Mutational analysis of a nanobody designed against a DUF2203 protein

The target was a DUF2203 domain-containing protein from a Gemmatimonadota bacterium, and the site was a largely helical surface with both hydrophobic and charged side chains. All structures and binding effects below were computed and, however plausible, were never measured.

Target sequence: MEPTHQPFTPASASRTLPLVSRIVLEAIELKREWRAAIHRFELLQVEADTGAESAAAREARRDAEGLAGRIDGCLEELAQVGCRMRDLERGLVEFPAELEGRPVLLSWQVGESEVAHWYEREDGPTERRPLDDLFALWGS

Starting nanobody (VHH) sequence: EVQLVESGGGLVQAGGSLRLFCAASGFTLSFYSMAWLRQAPGKRREWVALIKFDGSTDYADSVKDRFTISRDNAKNTVSLQMNSLKPEDTAIYFCARSLFMSYTLWGQGTQVTVSS

Here is the predicted structure of the unmutated complex.
Amino acid sequence: MEPTHQPFTPASASRTLPLVSRIVLEAIELKREWRAAIHRFELLQVEADTGAESAAAREARRDAEGLAGRIDGCLEELAQVGCRMRDLERGLVEFPAELEGRPVLLSWQVGESEVAHWYEREDGPTERRPLDDLFALWGS
Amino acid sequence: EVQLVESGGGLVQAGGSLRLFCAASGFTLSFYSMAWLRQAPGKRREWVALIKFDGSTDYADSVKDRFTISRDNAKNTVSLQMNSLKPEDTAIYFCARSLFMSYTLWGQGTQVTVSS
């Protein structure tokens, strides 16, 4: 279960974006580095005859493992804010919210200036919709 | 081509045991967290067991002490040993790759049927 947090409004979610965007951009860069480290490990293993890890392969493995830990740290920071990374490749984050008493998800994606999209909890990000018509319902 | 292929499912009497296997191809399994999930007819898919890239494990309460997840890095496989099986364990079992709290790859599933 995610840490308990009061439901977000579009305004309160948008106020987190200076912090949230920084964490998301860091996670994206770390993932790129993580993929590169894994690729180095795999190339070194192709060169090995016996399947045993060379010193260079062990170093690449340690690098990848350290990077994975740092990415997990970013995800934990988002959870402490009260939101969750939904799609690291897209840089998409969701915020628990309520629409007329039922739980929904507000969403933000890297490049957007504010939290202005949403989708039903049972749906996925492909169903994300602009808030336009619904903005008045939150009183923001 | 990145894929997961499950095997080892079948029909077993209640109280019996079964071992499921999940073979990974196209990626090095040990860099990821791997999970087993299951889906009984008419129910939502539910998490069963997890093994993290650091080797630590976690289990759903309903299977704790009966199921054991393990990993074989040399064979690039993850397995689920299922003991003391109950009819309630009847389901399609899926192997999944987890990346940073998201499932990024799924196998096709293997059927486990536990008769009373």

Residues were numbered sequentially along each chain, without an antibody numbering scheme. Each variant was compared with the template, meaning the best design up to that point, initially the starting nanobody.

The first variant carried F31→L in CDR1, where the phenylalanine lay against target I38, F41, R61 and A64. Predicted affinity fell sharply. No reliable binding mode emerged, suggesting that the smaller, branched leucine could not replace a flat ring in this patch.

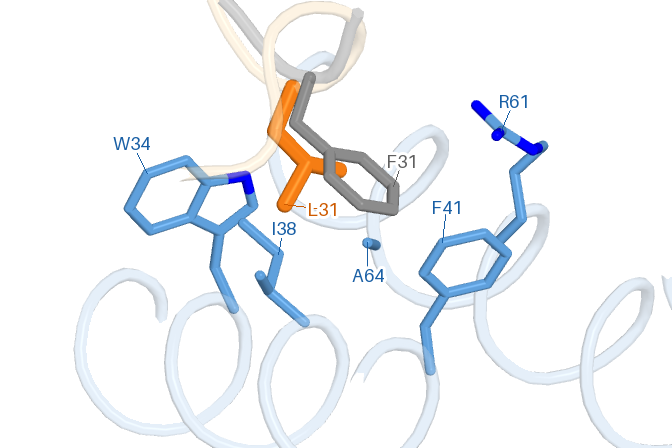
F31→L overlaid on the template's pose near target W34, I38, F41, R61 and A64, with the old side chain gray, the new one orange and target residues blue. Dashes in these pictures mark polar contacts in a single prediction; the description keeps to bonds found in a majority of the models.

T28→L replaced a CDR1 threonine that hydrogen-bonded to target E42. The calculation strongly disfavored it and could not place the nanobody with confidence. Leucine has no hydroxyl to offer a carboxylate, which probably contributed.

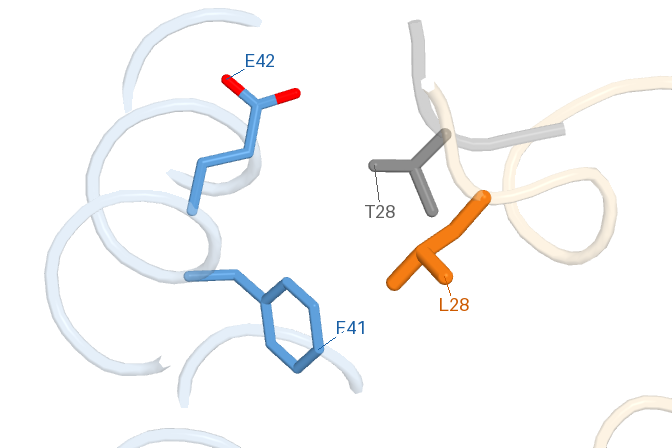
T28→L beside target F41 and E42.

In CDR2, F53→N exchanged a ring resting on target A68 for a small amide. Predicted affinity was essentially unchanged, and the template was kept. The asparagine only grazed A68, so the ring's packing had apparently added little.

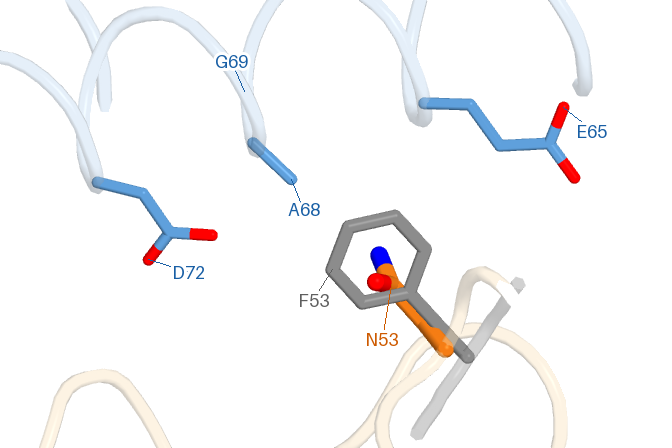
F53→N with target E65, A68, G69 and D72.

F31→L/Y32→F/L99→W/F100→W combined the earlier leucine mutation with changes to residues surrounding target W34. Of these, F100 in CDR3 also reached target A68, I71 and L88. The combination was disfavored by the calculation. Its placement was uncertain; the tryptophans may have crowded the site, but F31→L had already been harmful alone.

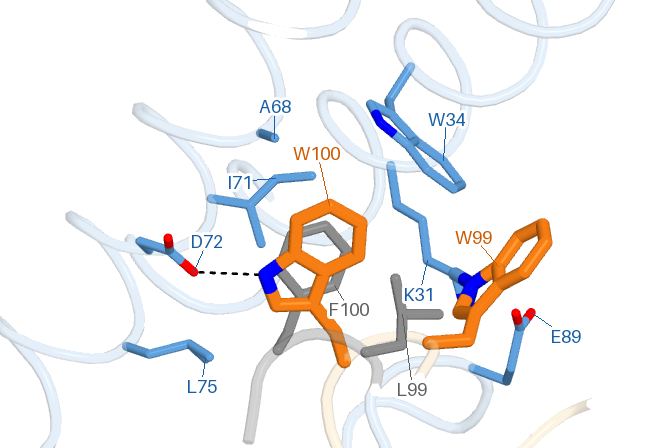
F100→W and L99→W among target K31, W34, A68, I71, D72 and L75.

F31→K/Y32→M/M101→F/S102→F altered the CDR1 rings covering target W34, I38 and F41, along with CDR3 residues that lay against target L75 and brushed target R86, respectively. A large fall in predicted affinity followed. No dependable complex was obtained, and although a charge in the hydrophobic seat of F31 was a likely liability, its effect was not isolated.

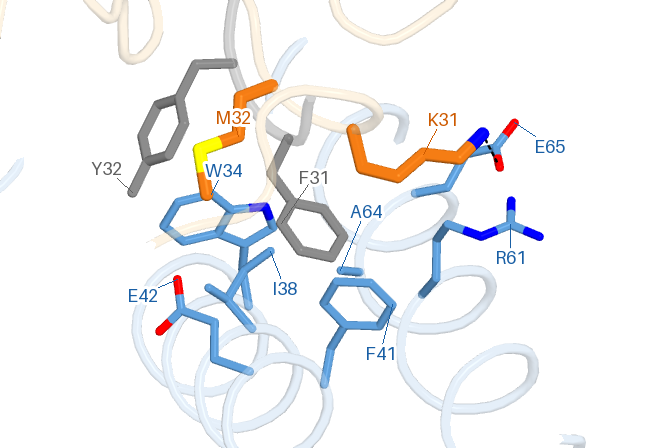
F31→K and Y32→M near target W34, I38, F41, E42 and R61.

T28→N put a different polar group in place of the hydroxyl bonded to target E42. Predicted affinity fell. The binding mode was again unresolved, but the penalty was milder than with leucine, suggesting that polarity helped and that threonine's particular geometry also mattered.

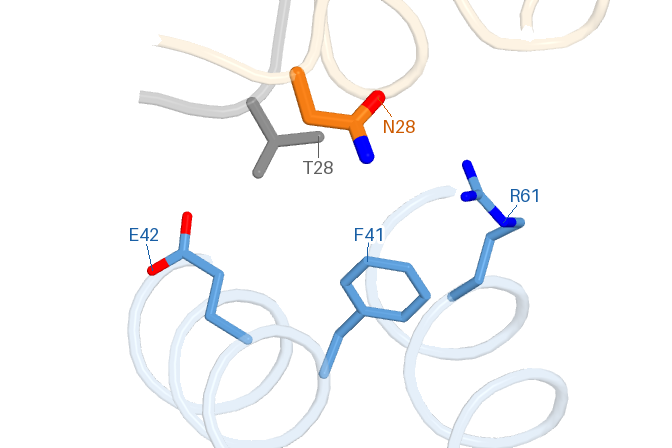
T28→N with target F41, E42 and R61.

L99→S shortened a CDR3 side chain that had leaned on target W34. The calculation favored this variant, which became the template. The serine hydrogen-bonded to target K31, while framework R44 came to rest against target E122 and bonded to its backbone. A small hydroxyl probably suited the neighboring lysine better than leucine did, although the framework contact may have shared in the gain.

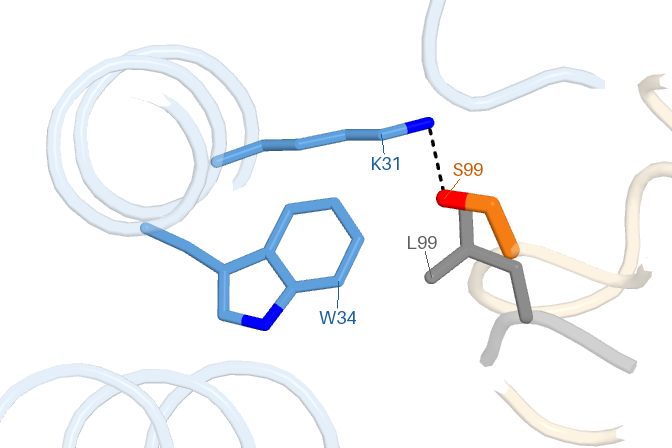
L99→S beside target K31 and W34.

Y32→D introduced a carboxylate where the CDR1 tyrosine met target W34. Predicted affinity fell steeply. The aspartate scarcely reached W34, binder S30 lost its hydrogen bond to target R61, and binder R44 left target E122. A short, charged side chain was presumably a poor cover for the indole, with effects that spread along the interface.

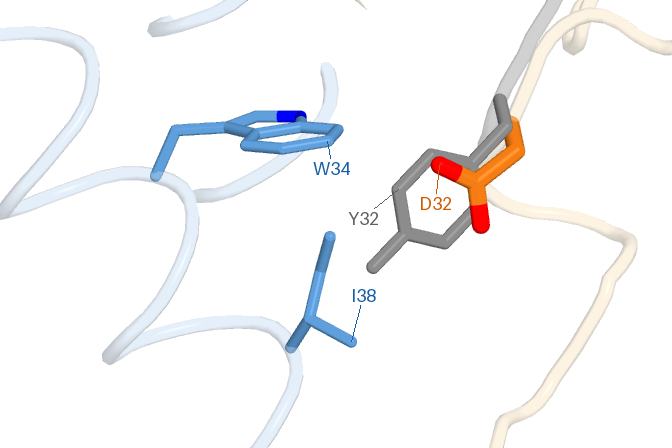
Y32→D near target W34 and I38.

Y32→F removed only the hydroxyl from the same ring against target W34. The calculation showed no clear preference, so tyrosine stayed. Phenylalanine preserved the W34 contact, although binder R44 again parted from target E122. The ring thus seemed to be the important part of Y32, and the framework contact appeared dispensable.

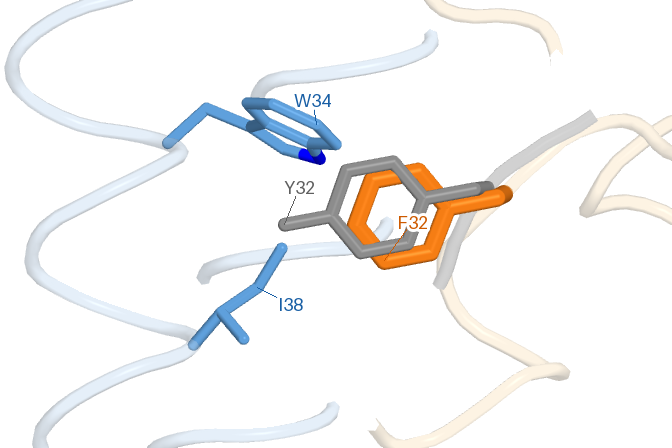
Y32→F near target W34 and I38.

D54→N neutralized a CDR2 residue that had no persistent contact with the target. Predicted affinity rose, and the mutation joined L99→S in the template. The asparagine made no lasting contact either, and binder R44 lost its packing against target E122, so the contacts did not explain the gain.

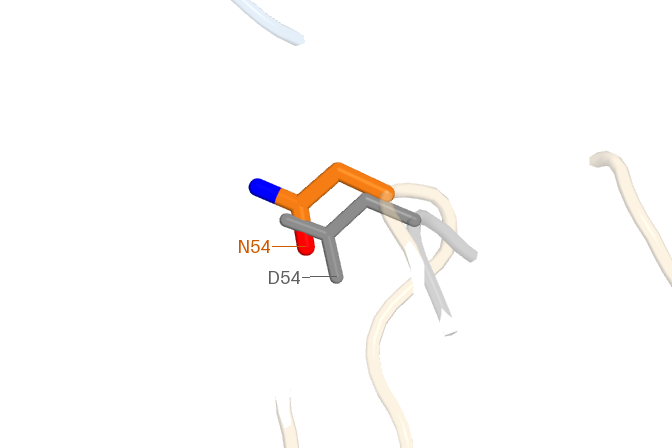
D54→N, with no target residue close enough to be drawn.

S30→T/S99→I/F100→M/M101→L changed the serines bonded to target R61 and K31, the ring seated among target K31, W34, A68, I71 and L88, and a methionine now only skimming target L75 and R84 to R86. This set was heavily disfavored by the calculation. It gave no trustworthy pose, plausibly because a hydroxyl and a central ring were removed together.

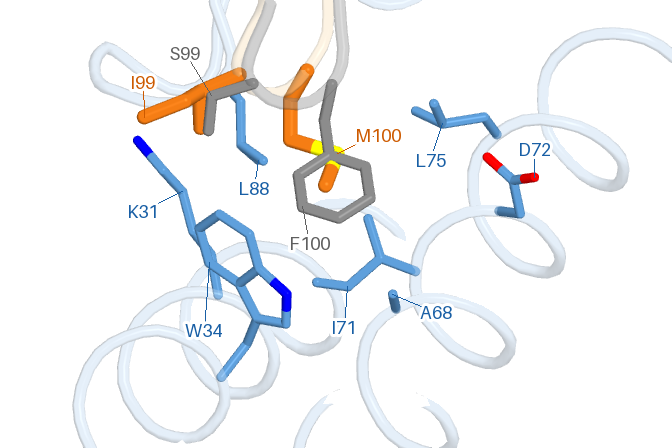
F100→M and S99→I among target K31, W34, A68, I71 and L88.

F100→L changed only the ring that spanned target K31, W34, A68, I71 and L88. The result was a marked fall in predicted affinity. Leucine retained just W34 and I71, and binder S99 lost its bond to target K31. The phenylalanine probably both filled this pocket and held the adjacent serine in position.

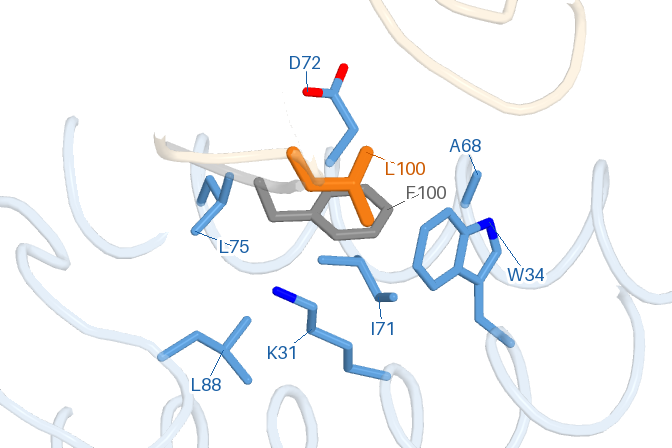
F100→L among target K31, W34, A68, I71 and L88.

The next variant was F53→R/S98→D/M101→G/S102→T. In the template, F53 lay along target A68, G69 and D72, S98 had no stable partner, and M101 and S102 made glancing contacts around target R86. The variant was favored by the calculation, and all four mutations were carried forward. R53 formed a salt bridge with target D72, replacing one from binder K52, and binder T28 settled against target E42. D98 still had no steady contact, while G101 and T102 touched the target only lightly. Arginine was a reasonable match for the acidic D72, but no single mutation could be credited.

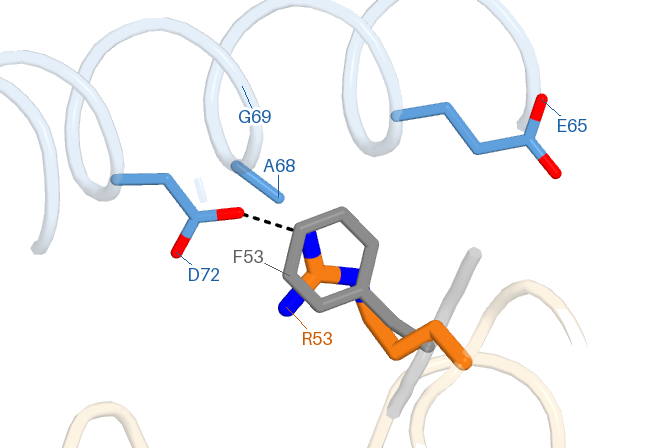
F53→R with target E65, A68, G69 and D72.

F27→L/T28→I/F31→W/S99→R affected a residue at the fringe of target E42, the threonine bonded to E42 through both backbone and side chain, the ring over target I38 and F41, and the serine paired with target K31. Predicted affinity fell far below that of the template. No convincing arrangement was found. The missing hydroxyl at 28, the bulk at 31 and a positive charge beside the target lysine were all possible causes.

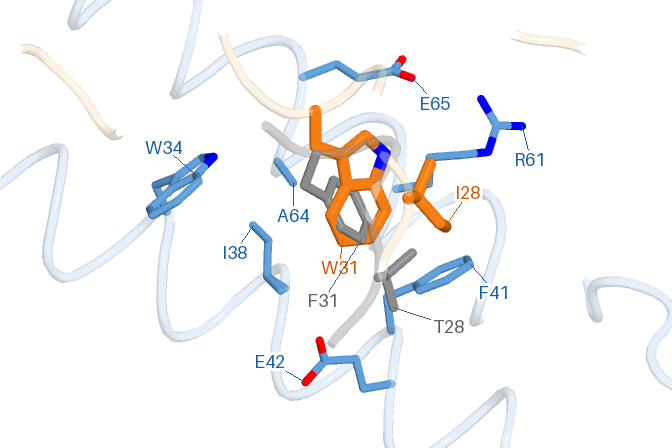
F31→W and T28→I near target W34, I38, F41, E42, R61 and A64.

S30→A/F100→Y/G101→S/T102→V removed the hydroxyl bonded to target R61, added one to the ring between target W34 and L88, and changed the loosely engaged residues near target R86. The calculation disfavored the variant. Y100 kept much of the packing, reached target L75, and hydrogen-bonded to target D72 and, backbone to backbone, to L88. S101 bonded to target D87, and V102 lay against it. However, A30 had no stable contact, and binder S99 lost target K31. The new interactions apparently did not make up for those given up.

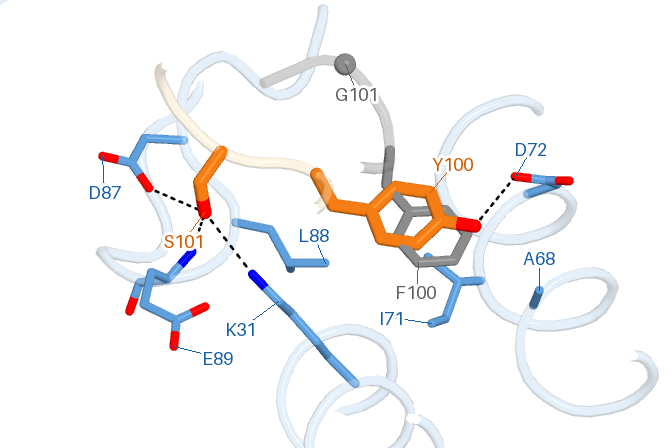
F100→Y and G101→S among target K31, I71, D72, D87 and L88.

F31→Y added a hydroxyl to the ring enclosed by target I38, F41, R61 and A64. Predicted affinity fell substantially. Tyrosine held F41 and R61 but lost I38 and A64, and the bond from binder S30 to R61 disappeared. The patch seemed unable to accept a polar tip without displacing the ring.

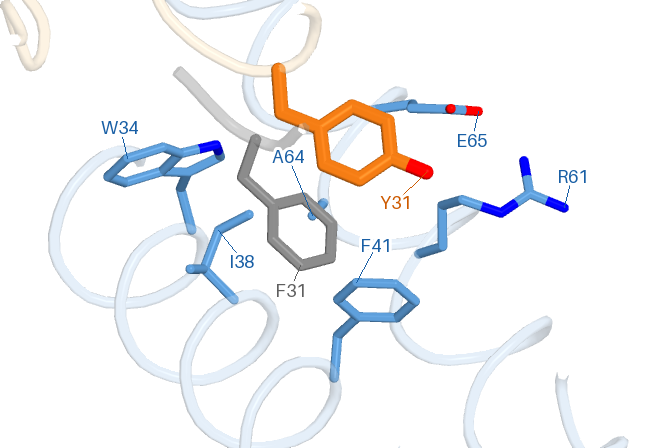
F31→Y with target I38, F41, R61 and A64.

R53→W substituted an indole for the arginine paired with target D72. Predicted affinity held roughly level, and arginine remained in the template. Tryptophan spread over target E65, A68 and G69 and hydrogen-bonded to D72, while binder K52 regained its salt bridge to that residue. These contacts probably offset the loss of the arginine.

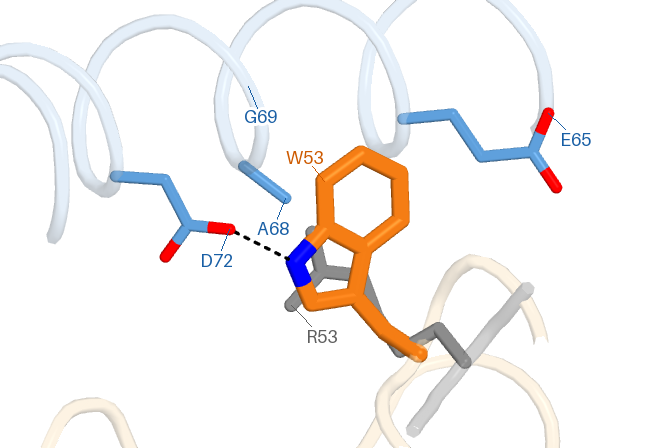
R53→W with target E65, A68, G69 and D72.

F31→M placed a flexible hydrophobic chain where the ring contacted target I38, F41, R61 and A64. It was disfavored by the calculation. Methionine kept only I38 and R61, binder T28 shifted its packing from target E42 to F41, and binder S30 lost its bond to R61. Flexibility may have allowed a partial fit, consistent with a smaller penalty than leucine or tyrosine had incurred.

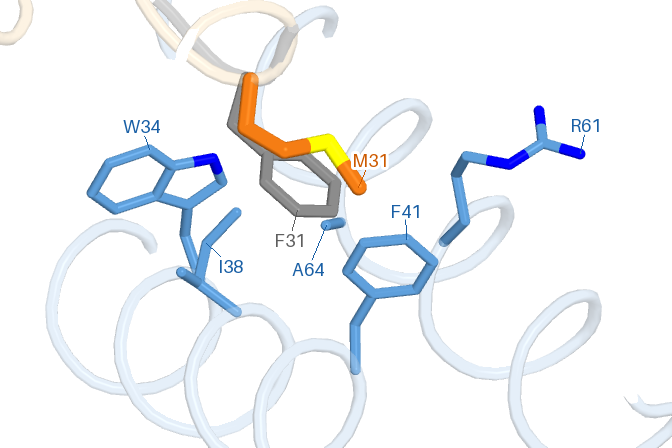
F31→M with target W34, I38, F41, R61 and A64.

The best design overall carried F53→R/D54→N/S98→D/L99→S/M101→G/S102→T. It was strongly favored over the starting nanobody by the calculation, and its interface was predicted with confidence.

Final sequence: EVQLVESGGGLVQAGGSLRLFCAASGFTLSFYSMAWLRQAPGKRREWVALIKRNGSTDYADSVKDRFTISRDNAKNTVSLQMNSLKPEDTAIYFCARDSFGTYTLWGQGTQVTVSS

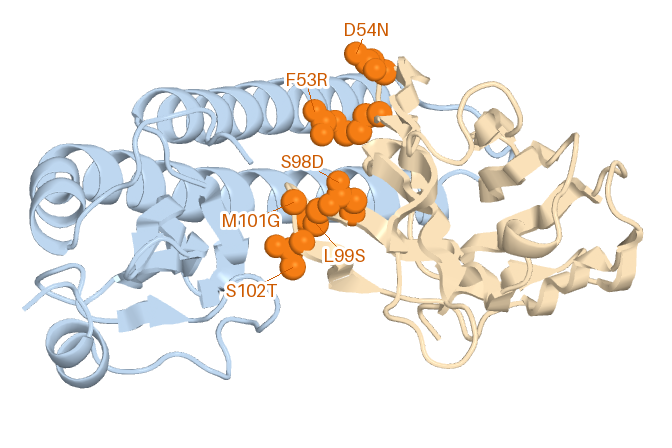
The whole final complex, with the target pale blue, the binder pale orange and side chains that differ from the start shown as orange spheres.

Taken together, the predictions favored an aromatic core on the binder: F31 against target I38, F41, R61 and A64, tyrosine or phenylalanine at 32 against target W34, and F100 among target K31, W34, A68, I71 and L88. Around it they favored small hydroxyl side chains facing charged target residues, with T28 bonded to E42, S99 to K31 and S30 to R61, although S30 was never mutated alone. Binder position 53 was tolerant, with arginine and tryptophan serving about equally beside target D72, and asparagine was preferred to aspartate at 54 for no evident structural reason. The calculations argued against replacing F31, even with tyrosine, against exchanging the ring at 32 for aspartate or that at 100 for leucine, and against trading the small hydroxyl residues at 28 and 99 for larger hydrophobic ones.